# Antibody Fv mutations against a biotin/lipoyl attachment domain

The target is a biotin/lipoyl attachment domain-containing protein from Bacillota.

Target sequence: MAGDAVTAPMPGNILKVNVTAGQAVKEGDVLVVLEAMKMENEILAPKACTVKQVLVSKGSTVDTGATLVVLG

Starting heavy (HC) and light (LC) chains, each numbered sequentially: VH: QVQLQESGPGLVKPSETLSLTCSVSGGSVSRGLWTWIRQPPGKGLEWVGYIDKKGTTNYNPSLKSRITISVAPSKNHFSLELTSMTAADTAVYYCARQLSKAIAAIDYWGQGTLVTVSS VL: DIVMTQSPVSLPVTPGEPASISCNSSQSLLNSYGIIQLDWYLQKPGQSPKLMIYLLFNRQFGVPDRFSGSGSGTDFTLKISRVEAEDVGVYYCMQTLQSPYTFGPGTRVDIK

A model of the two together, with the target as the first chain:
Amino acid sequence: MAGDAVTAPMPGNILKVNVTAGQAVKEGDVLVVLEAMKMENEILAPKACTVKQVLVSKGSTVDTGATLVVLG
Amino acid sequence: QVQLQESGPGLVKPSETLSLTCSVSGGSVSRGLWTWIRQPPGKGLEWVGYIDKKGTTNYNPSLKSRITISVAPSKNHFSLELTSMTAADTAVYYCARQLSKAIAAIDYWGQGTLVTVSS
Amino acid sequence: DIVMTQSPVSLPVTPGEPASISCNSSQSLLNSYGIIQLDWYLQKPGQSPKLMIYLLFNRQFGVPDRFSGSGSGTDFTLKISRVEAEDVGVYYCMQTLQSPYTFGPGTRVDIK
């Protein structure tokens, strides 16, 4: 898959997906909210870029390393 | 885009209080956990403490009663006060951000400011 | 407090060759969720530290894949598969299992 993958740093549940494919984001924009270790963890855009793919939805369960969003 | 910048005096007299401010840009101090870390010249890193968005603090016990970390949301700043300074407190002080609530790794660091304690 | 140690203190390297840095903790860094709370930082000369690896093996965005972390509850390794000149600096491990969070004393990596 072309682009930079944003992956889950630990197992958890997706509480919210803040982006859609084709959306422009800036560094620090919230991409996904991951519930991990009973806490809400905002997964942020690491740079200004375009979202290429979103591979999760609200309610998804993910393991460490699962791709959440692919960035261009 | 998220940037942290320390400000404050570079020289503090023994027994006086250090007051440092960290300006946050490209993000909001009301979101995240905000951390101070220091490094004596030529030495390793020491975690000072953090403050979260609710104002809850966690301080290194070695500095315990001397530390106050606070947040000024209206100015998008957070700050460190360290009382009763001694030569052992001479260090580069970094303000920093913890990656997330569950992950204490430090993903953004200020440039650091040298604070020298000298009579 | 959890005491962190690192070896070697100084590691002279040749570009293109692999390098390995060890970190040890005085107690297990495995939390009740099965996560090892060990991070790695690089401080290049004259710069602030930069996060390289977090929670044992997760590479921070922008960190090349020649860097990898591994280990067990008390014994941890940072590997560089092919050292480049830009990799010089002091590497620190840090535990975040319990307060106070503590760093290792650092491993200085220099070109031979």
């Amino acid at each position: 898959m072309a682009g930079d993958a944003v992956t889950a740093p630990m197992p958890g549940n997706i509480l919210k997906v803040n982006v859609t494919a084709g959306q422009a984001v800036k560094e620090g924009d919230v991409l996904v909210v991951l519930e991990a270790m009973k806490m809400e963890n905002e997964i942020l855009a690491p740079k200004a870029c375009t979202v290429k793919q979103v591979l999760v939805s609200k309610g998804s369960t993910v393991d460490t390393g699962a791709t959440l969003v692919v960035l261009g | 885009q998220v940037q942290l910048q320390e400000s404050g005096p570079g020289l503090v007299k023994p027994s006086e209080t250090l007051s440092l401010t960290c300006s946050v840009s490209g993000g909001s101090v009301s979101r995240g956990l905000w951390t101070w870390i220091r490094q004596p010249p030529g030495k390793g890193l020491e975690w000072v403490g953090y403050i979260d968005k609710k104002g809850t603090t966690n301080y290194n016990p070695s500095l315990k009663s001397r530390i106050t970390i606070s947040v000024a949301p209206s100015k998008n700043h957070f700050s460190l006060e360290l009382t009763s300074m001694t030569a052992a407190d001479t260090a580069v002080y970094y303000c920093a951000r913890q990656l997330s609530k569950a992950i204490a790794a430090i993903d953004y660091w200020g440039q650091g400011t040298l604070v020298t304690v000298s009579s | 407090d959890i005491v962190m140690t690192q070896s070697p203190v100084s590691l002279p390297v040749t570009p293109g060759e692999p390098a390995s840095i060890s970190c040890n903790s005085s107690q297990s860094l495995l939390n009740s969720y099965g996560i090892i709370q060990l991070d790695w930082y690089l401080q290049k000369p004259g710069q602030s530290p930069k996060l390289m690896i977090y929670l044992l093996f997760n590479r921070q965005f922008g960190v090349p894949d020649r860097f990898s972390g591994s280990g067990s509850g008390t014994d941890f390794t940072l590997k560089i598969s092919r050292v480049e000149a830009e990799d010089v600096g002091v590497y620190y491990c840090m535990q975040t299992l319990q307060s106070p969070y503590t760093f290792g004393p650092g491993t200085r990596v220099d070109i031979k």

Every structure here is predicted, and every binding outcome is computed from those structures rather than measured.

## Round 1: LC Y33L and L55W

Predicted binding under LC Y33L and L55W is severely impaired. In the starting design, LC Y33 in CDR-L1 rests against target M37, and LC L55 in CDR-L2 grazes target P9 and M10. The variant has no reliable pose, so a lost ring contact or crowding by tryptophan is only a guess. The start remains the incumbent.

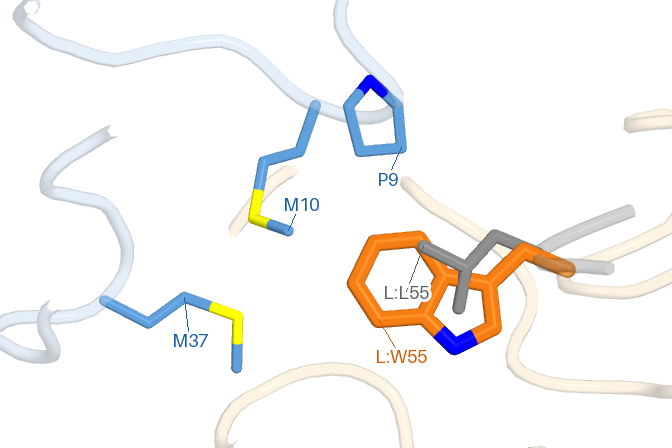
LC L55W beside target P9, M10 and M37, with the old side chain gray, the new one orange and target residues blue. These views use one predicted model apiece and draw its polar contacts as dashes; a bond that most other predictions lack is treated as absent in the text.

## Round 2: HC K101I; LC F61N

The computed consequence of HC K101I with LC F61N is weakened binding. In the incumbent, HC K101 in CDR-H3 lies against target M39, while LC F61 in CDR-L2 spans target D4, P46 and K47. Small, polar asparagine may cover that patch poorly, though the variant's placement is uncertain. Neither mutation is kept.

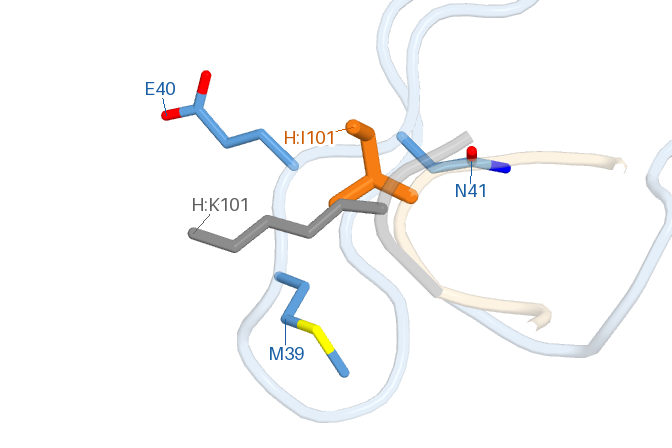
HC K101I near target M39, E40 and N41.

## Round 3: HC S100Y, K101D and I103E; LC Y33N

When introduced together, these mutations greatly impair predicted binding and are dropped. The incumbent's HC S100 hydrogen-bonds to target N41, while HC K101, HC I103 and LC Y33 each contact a target methionine. No dependable pose emerges, but acidic replacements plausibly suit those nonpolar neighbours badly.

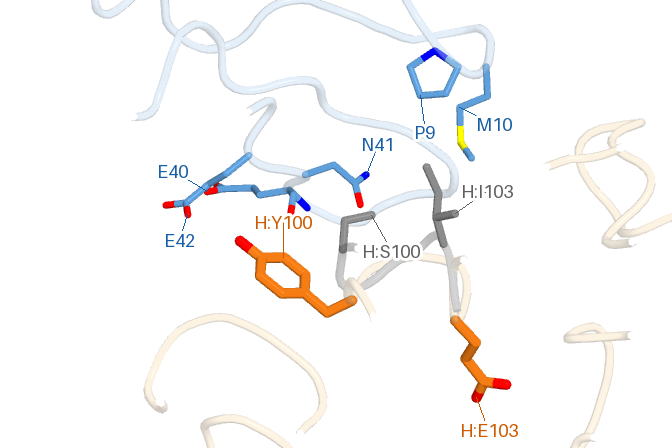
HC S100Y and I103E overlaid on the earlier pose, with target P9, M10 and N41.

## Round 4: HC K53Q and Y108W; LC L55I

With the incumbent as baseline, this trio raises predicted affinity and is carried forward. LC I55 settles against target P9 and M10, which leucine only grazes, suggesting that branching nearer the backbone fits better. HC W108 gives up tyrosine's hydrogen bond to target E27, and HC position 53 makes no steady contact either way.

Elsewhere, HC V2 and K101 gain backbone hydrogen bonds to target E27 and N41, respectively, while LC N58 loses its bond to target P9. No single mutation can take the credit.

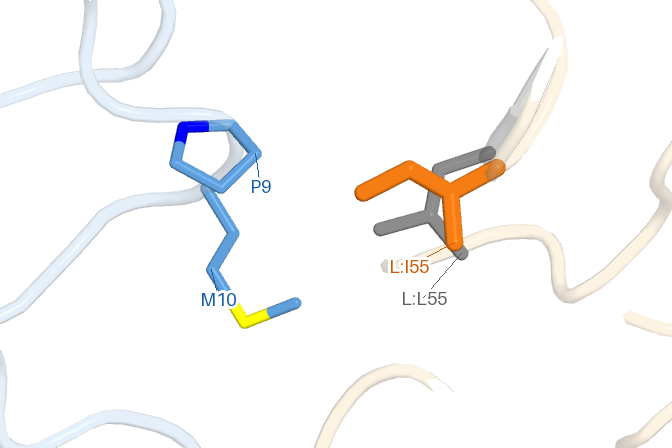
LC L55I beside target P9 and M10.

## Round 5: HC I103G; LC Y33W

It would seem that HC I103G with LC Y33W leaves predicted affinity far lower. Glycine removes the side chain covering target P9 and M10 and may loosen CDR-H3. Tryptophan enlarges a ring already touching target M37 and K38. Without a trustworthy pose, either explanation is tentative. The incumbent stays.

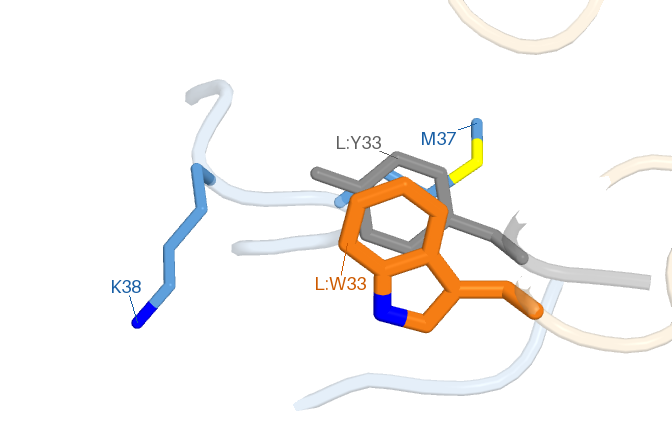
LC Y33W near target M37 and K38.

## Round 6: LC F57Q and N58W

Modelled binding under LC F57Q and N58W is sharply impaired, and both are discarded. In the incumbent's CDR-L2, LC F57 meets target T64 and LC N58 meets target P9. The pair may strip an aromatic contact from one site while crowding the other, but the variant cannot be placed reliably.

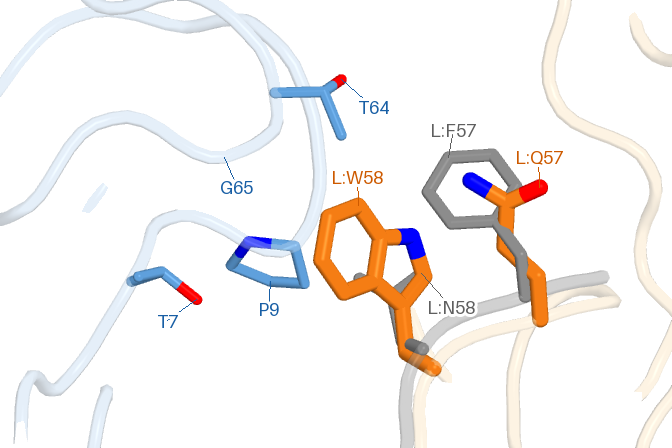
LC F57Q and N58W with target T7, P9, T64 and G65.

## Round 7: HC S100W; LC I55F

The predicted consequence of HC S100W with LC I55F is much weaker binding. Tryptophan removes the hydroxyl bonded to target N41, and phenylalanine puts a ring where isoleucine fits against target P9 and M10. Both sites may lack room, although the new geometry is unresolved. The incumbent holds.

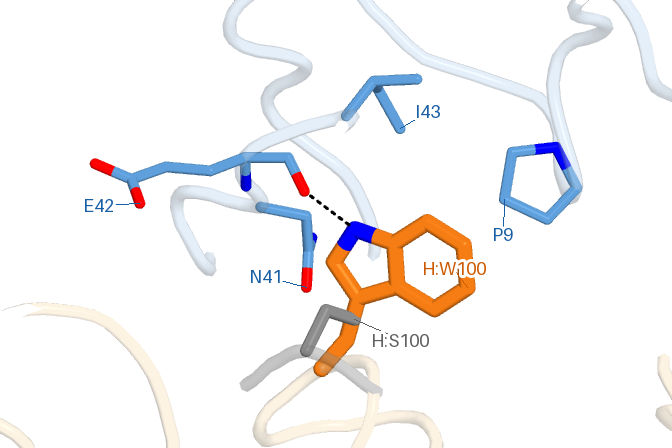
HC S100W among target P9, N41, E42 and I43.

## Round 8: HC A104P and D107Y; LC Q60E and L97V

Introduced into the incumbent, these mutations improve predicted binding, and all are retained. None of the positions contacts the target steadily, before or after. Elsewhere in CDR-H3, HC L99, A102 and I103 gain packing with target L44, M39 and N41, respectively, while HC K101 loses its backbone bond to target N41. Proline might reshape or stiffen the loop, but the contacts do not establish a cause.

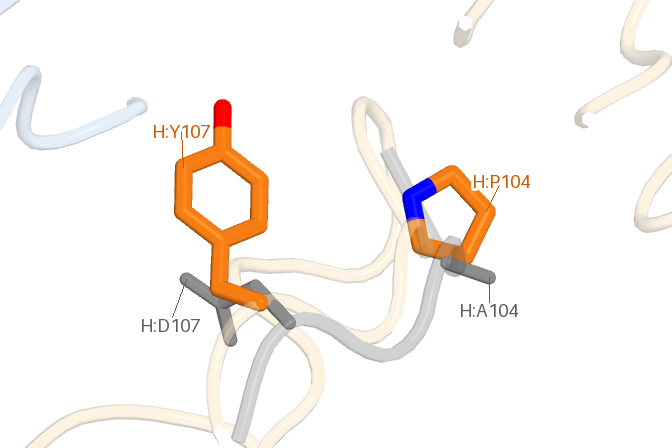
HC D107Y and A104P, with no target residue close enough to draw.

## Round 9: HC L99K and S100L; LC I35W and F61S

Relative to the incumbent, this set lowers computed affinity drastically and is rejected. It puts charge at the HC L99 contact with target L44, removes the HC S100 hydroxyl, enlarges LC I35 beside target M10 and deletes the LC F61 ring. Any of these could matter, and no credible pose distinguishes them.

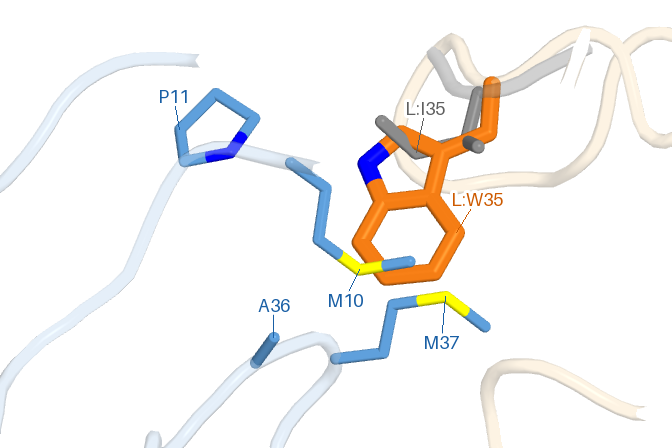
LC I35W overlaid on the earlier pose, with target M10, P11, A36 and M37.

## Round 10: HC A102T; LC F61Y

HC A102T with LC F61Y appears to leave predicted affinity lower. Both positions keep their packing partners and add hydrogen bonds, HC T102 to target N41 and LC Y61 to target D4 and K47. However, HC K101 loses its packing with target M39, as does HC W108 with target L44. The new bonds may not repay those losses and the cost of desolvating hydroxyls. Neither mutation is adopted.

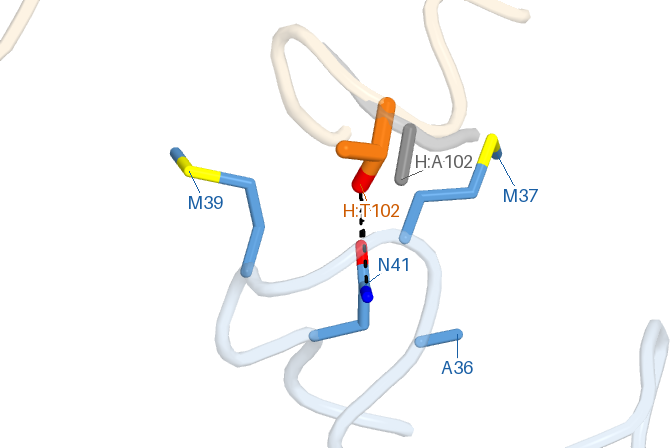
HC A102T near target A36, M37, M39 and N41.

## Round 11: HC L99S; LC N31T, Y33R and F61I

Expected binding under these mutations is heavily impaired, so the incumbent stands. Serine shortens the side chain reaching target L44. The light chain loses one ring against target M37 and K38 and another against target D4, P46 and K47, whereas LC N31 only brushes target M37. Lost packing is a plausible cause, with no firm pose to confirm it.

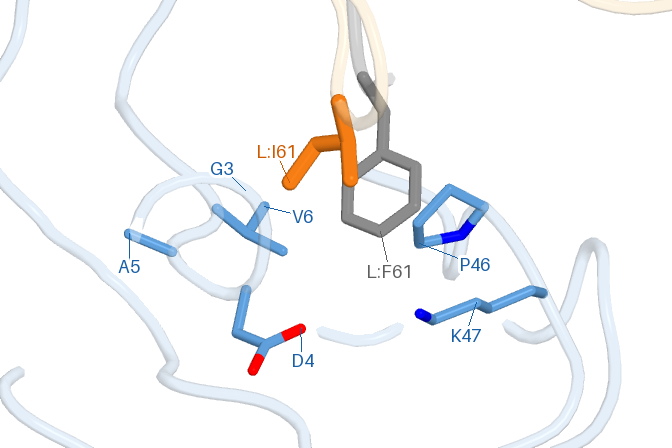
LC F61I with target D4, P46 and K47.

## Round 12: HC W108R; LC I35L

The modelled consequence of HC W108R with LC I35L is greatly weakened binding. Arginine trades tryptophan's contacts with target G28 and L44 for a salt bridge to target E27. LC L35 retains target M10 and adds M37, but HC K101, A102 and I103 each lose a contact. An ion pair may be a poor substitute for broad aromatic packing here. Both mutations are dropped.

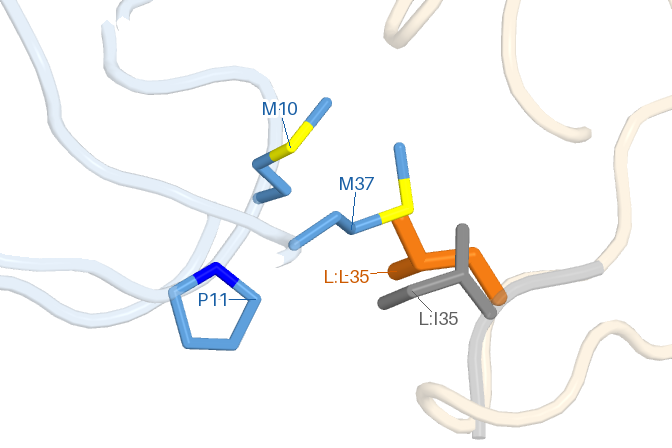
LC I35L beside target M10, P11 and M37.

## Round 13: HC Q98S, S100T and W108Y; LC I55L

When made together, these mutations impair predicted binding and are not kept. The two reversions loosen contacts, which may explain the decline: HC Y108 no longer reaches target L44, and LC L55 merely skims target P9 and M10. HC T100 preserves the hydrogen bond to target N41, and HC position 98 has no steady target partner.

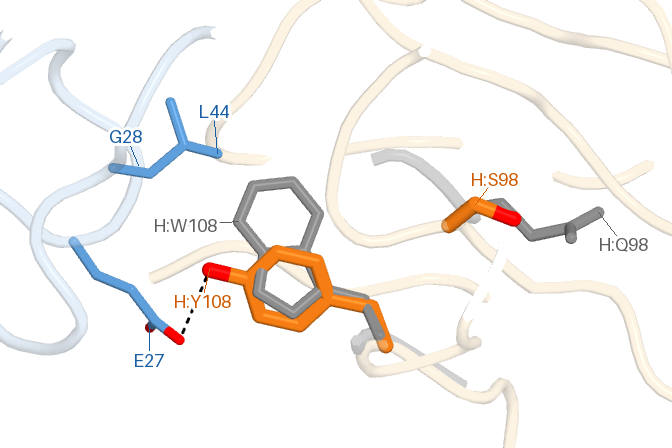
HC W108Y and Q98S with target E27, G28 and L44.

## Round 14: HC D52N, S100T and I106F

Against the incumbent, this trio lowers predicted affinity and is set aside. HC T100 keeps the bond to target N41 and adds packing there, while HC positions 52 and 106 make no lasting contact. HC K101 and A102 gain backbone bonds to target N41, but the packing acquired in round 8 disappears, which may outweigh them.

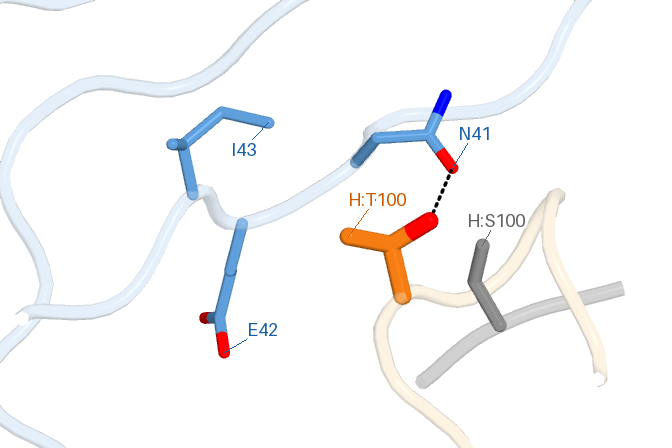
HC S100T near target N41, E42 and I43.

## Round 15: HC Q98S and L99I

It would seem that HC Q98S with L99I leaves predicted affinity higher, and the pair is kept. HC I99 lies against target N41 and E42, whereas leucine contacts target L44. HC S98 makes no steady contact. Isoleucine's shape may suit this target strand, though an indirect contribution from serine cannot be excluded.

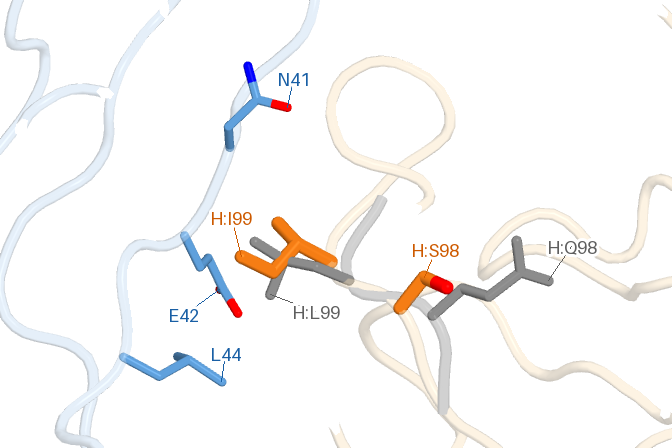
HC L99I and Q98S with target N41, E42 and L44.

## The resulting design

The round 15 variant is the overall best, with far better predicted binding than the start. It carries HC K53Q, Q98S, L99I, A104P, D107Y and Y108W, plus LC L55I, Q60E and L97V.

Final sequences: VH: QVQLQESGPGLVKPSETLSLTCSVSGGSVSRGLWTWIRQPPGKGLEWVGYIDQKGTTNYNPSLKSRITISVAPSKNHFSLELTSMTAADTAVYYCARSISKAIPAIYWWGQGTLVTVSS VL: DIVMTQSPVSLPVTPGEPASISCNSSQSLLNSYGIIQLDWYLQKPGQSPKLMIYILFNREFGVPDRFSGSGSGTDFTLKISRVEAEDVGVYYCMQTVQSPYTFGPGTRVDIK

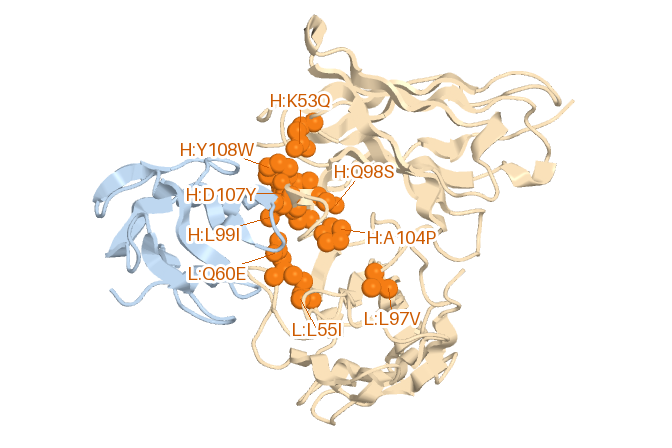
The final complex, with the target pale blue, the binder pale orange and side chains that differ from the start as orange spheres.

## What this target wants

Because mutations always come in groups, these preferences are inferred. In CDR-H3, the predictions favor aliphatic HC I99 and I103 around target N41, small HC S100 hydrogen-bonding to it, and compact HC A102 against target M37 and M39. Aromatic HC Y107 and W108 cover target L44, while HC R31, never varied, forms a salt bridge with target E42.

On the light chain, they favor rings at LC Y33 by target M37, LC F57 by target T64 and LC F61 across target D4, P46 and K47, with LC I35 and I55 meeting target M10 and P9.

They disfavor bulk at HC 100 or LC 55, charge at HC 99, 103 or 108, and new polar bonds that come at the expense of existing packing.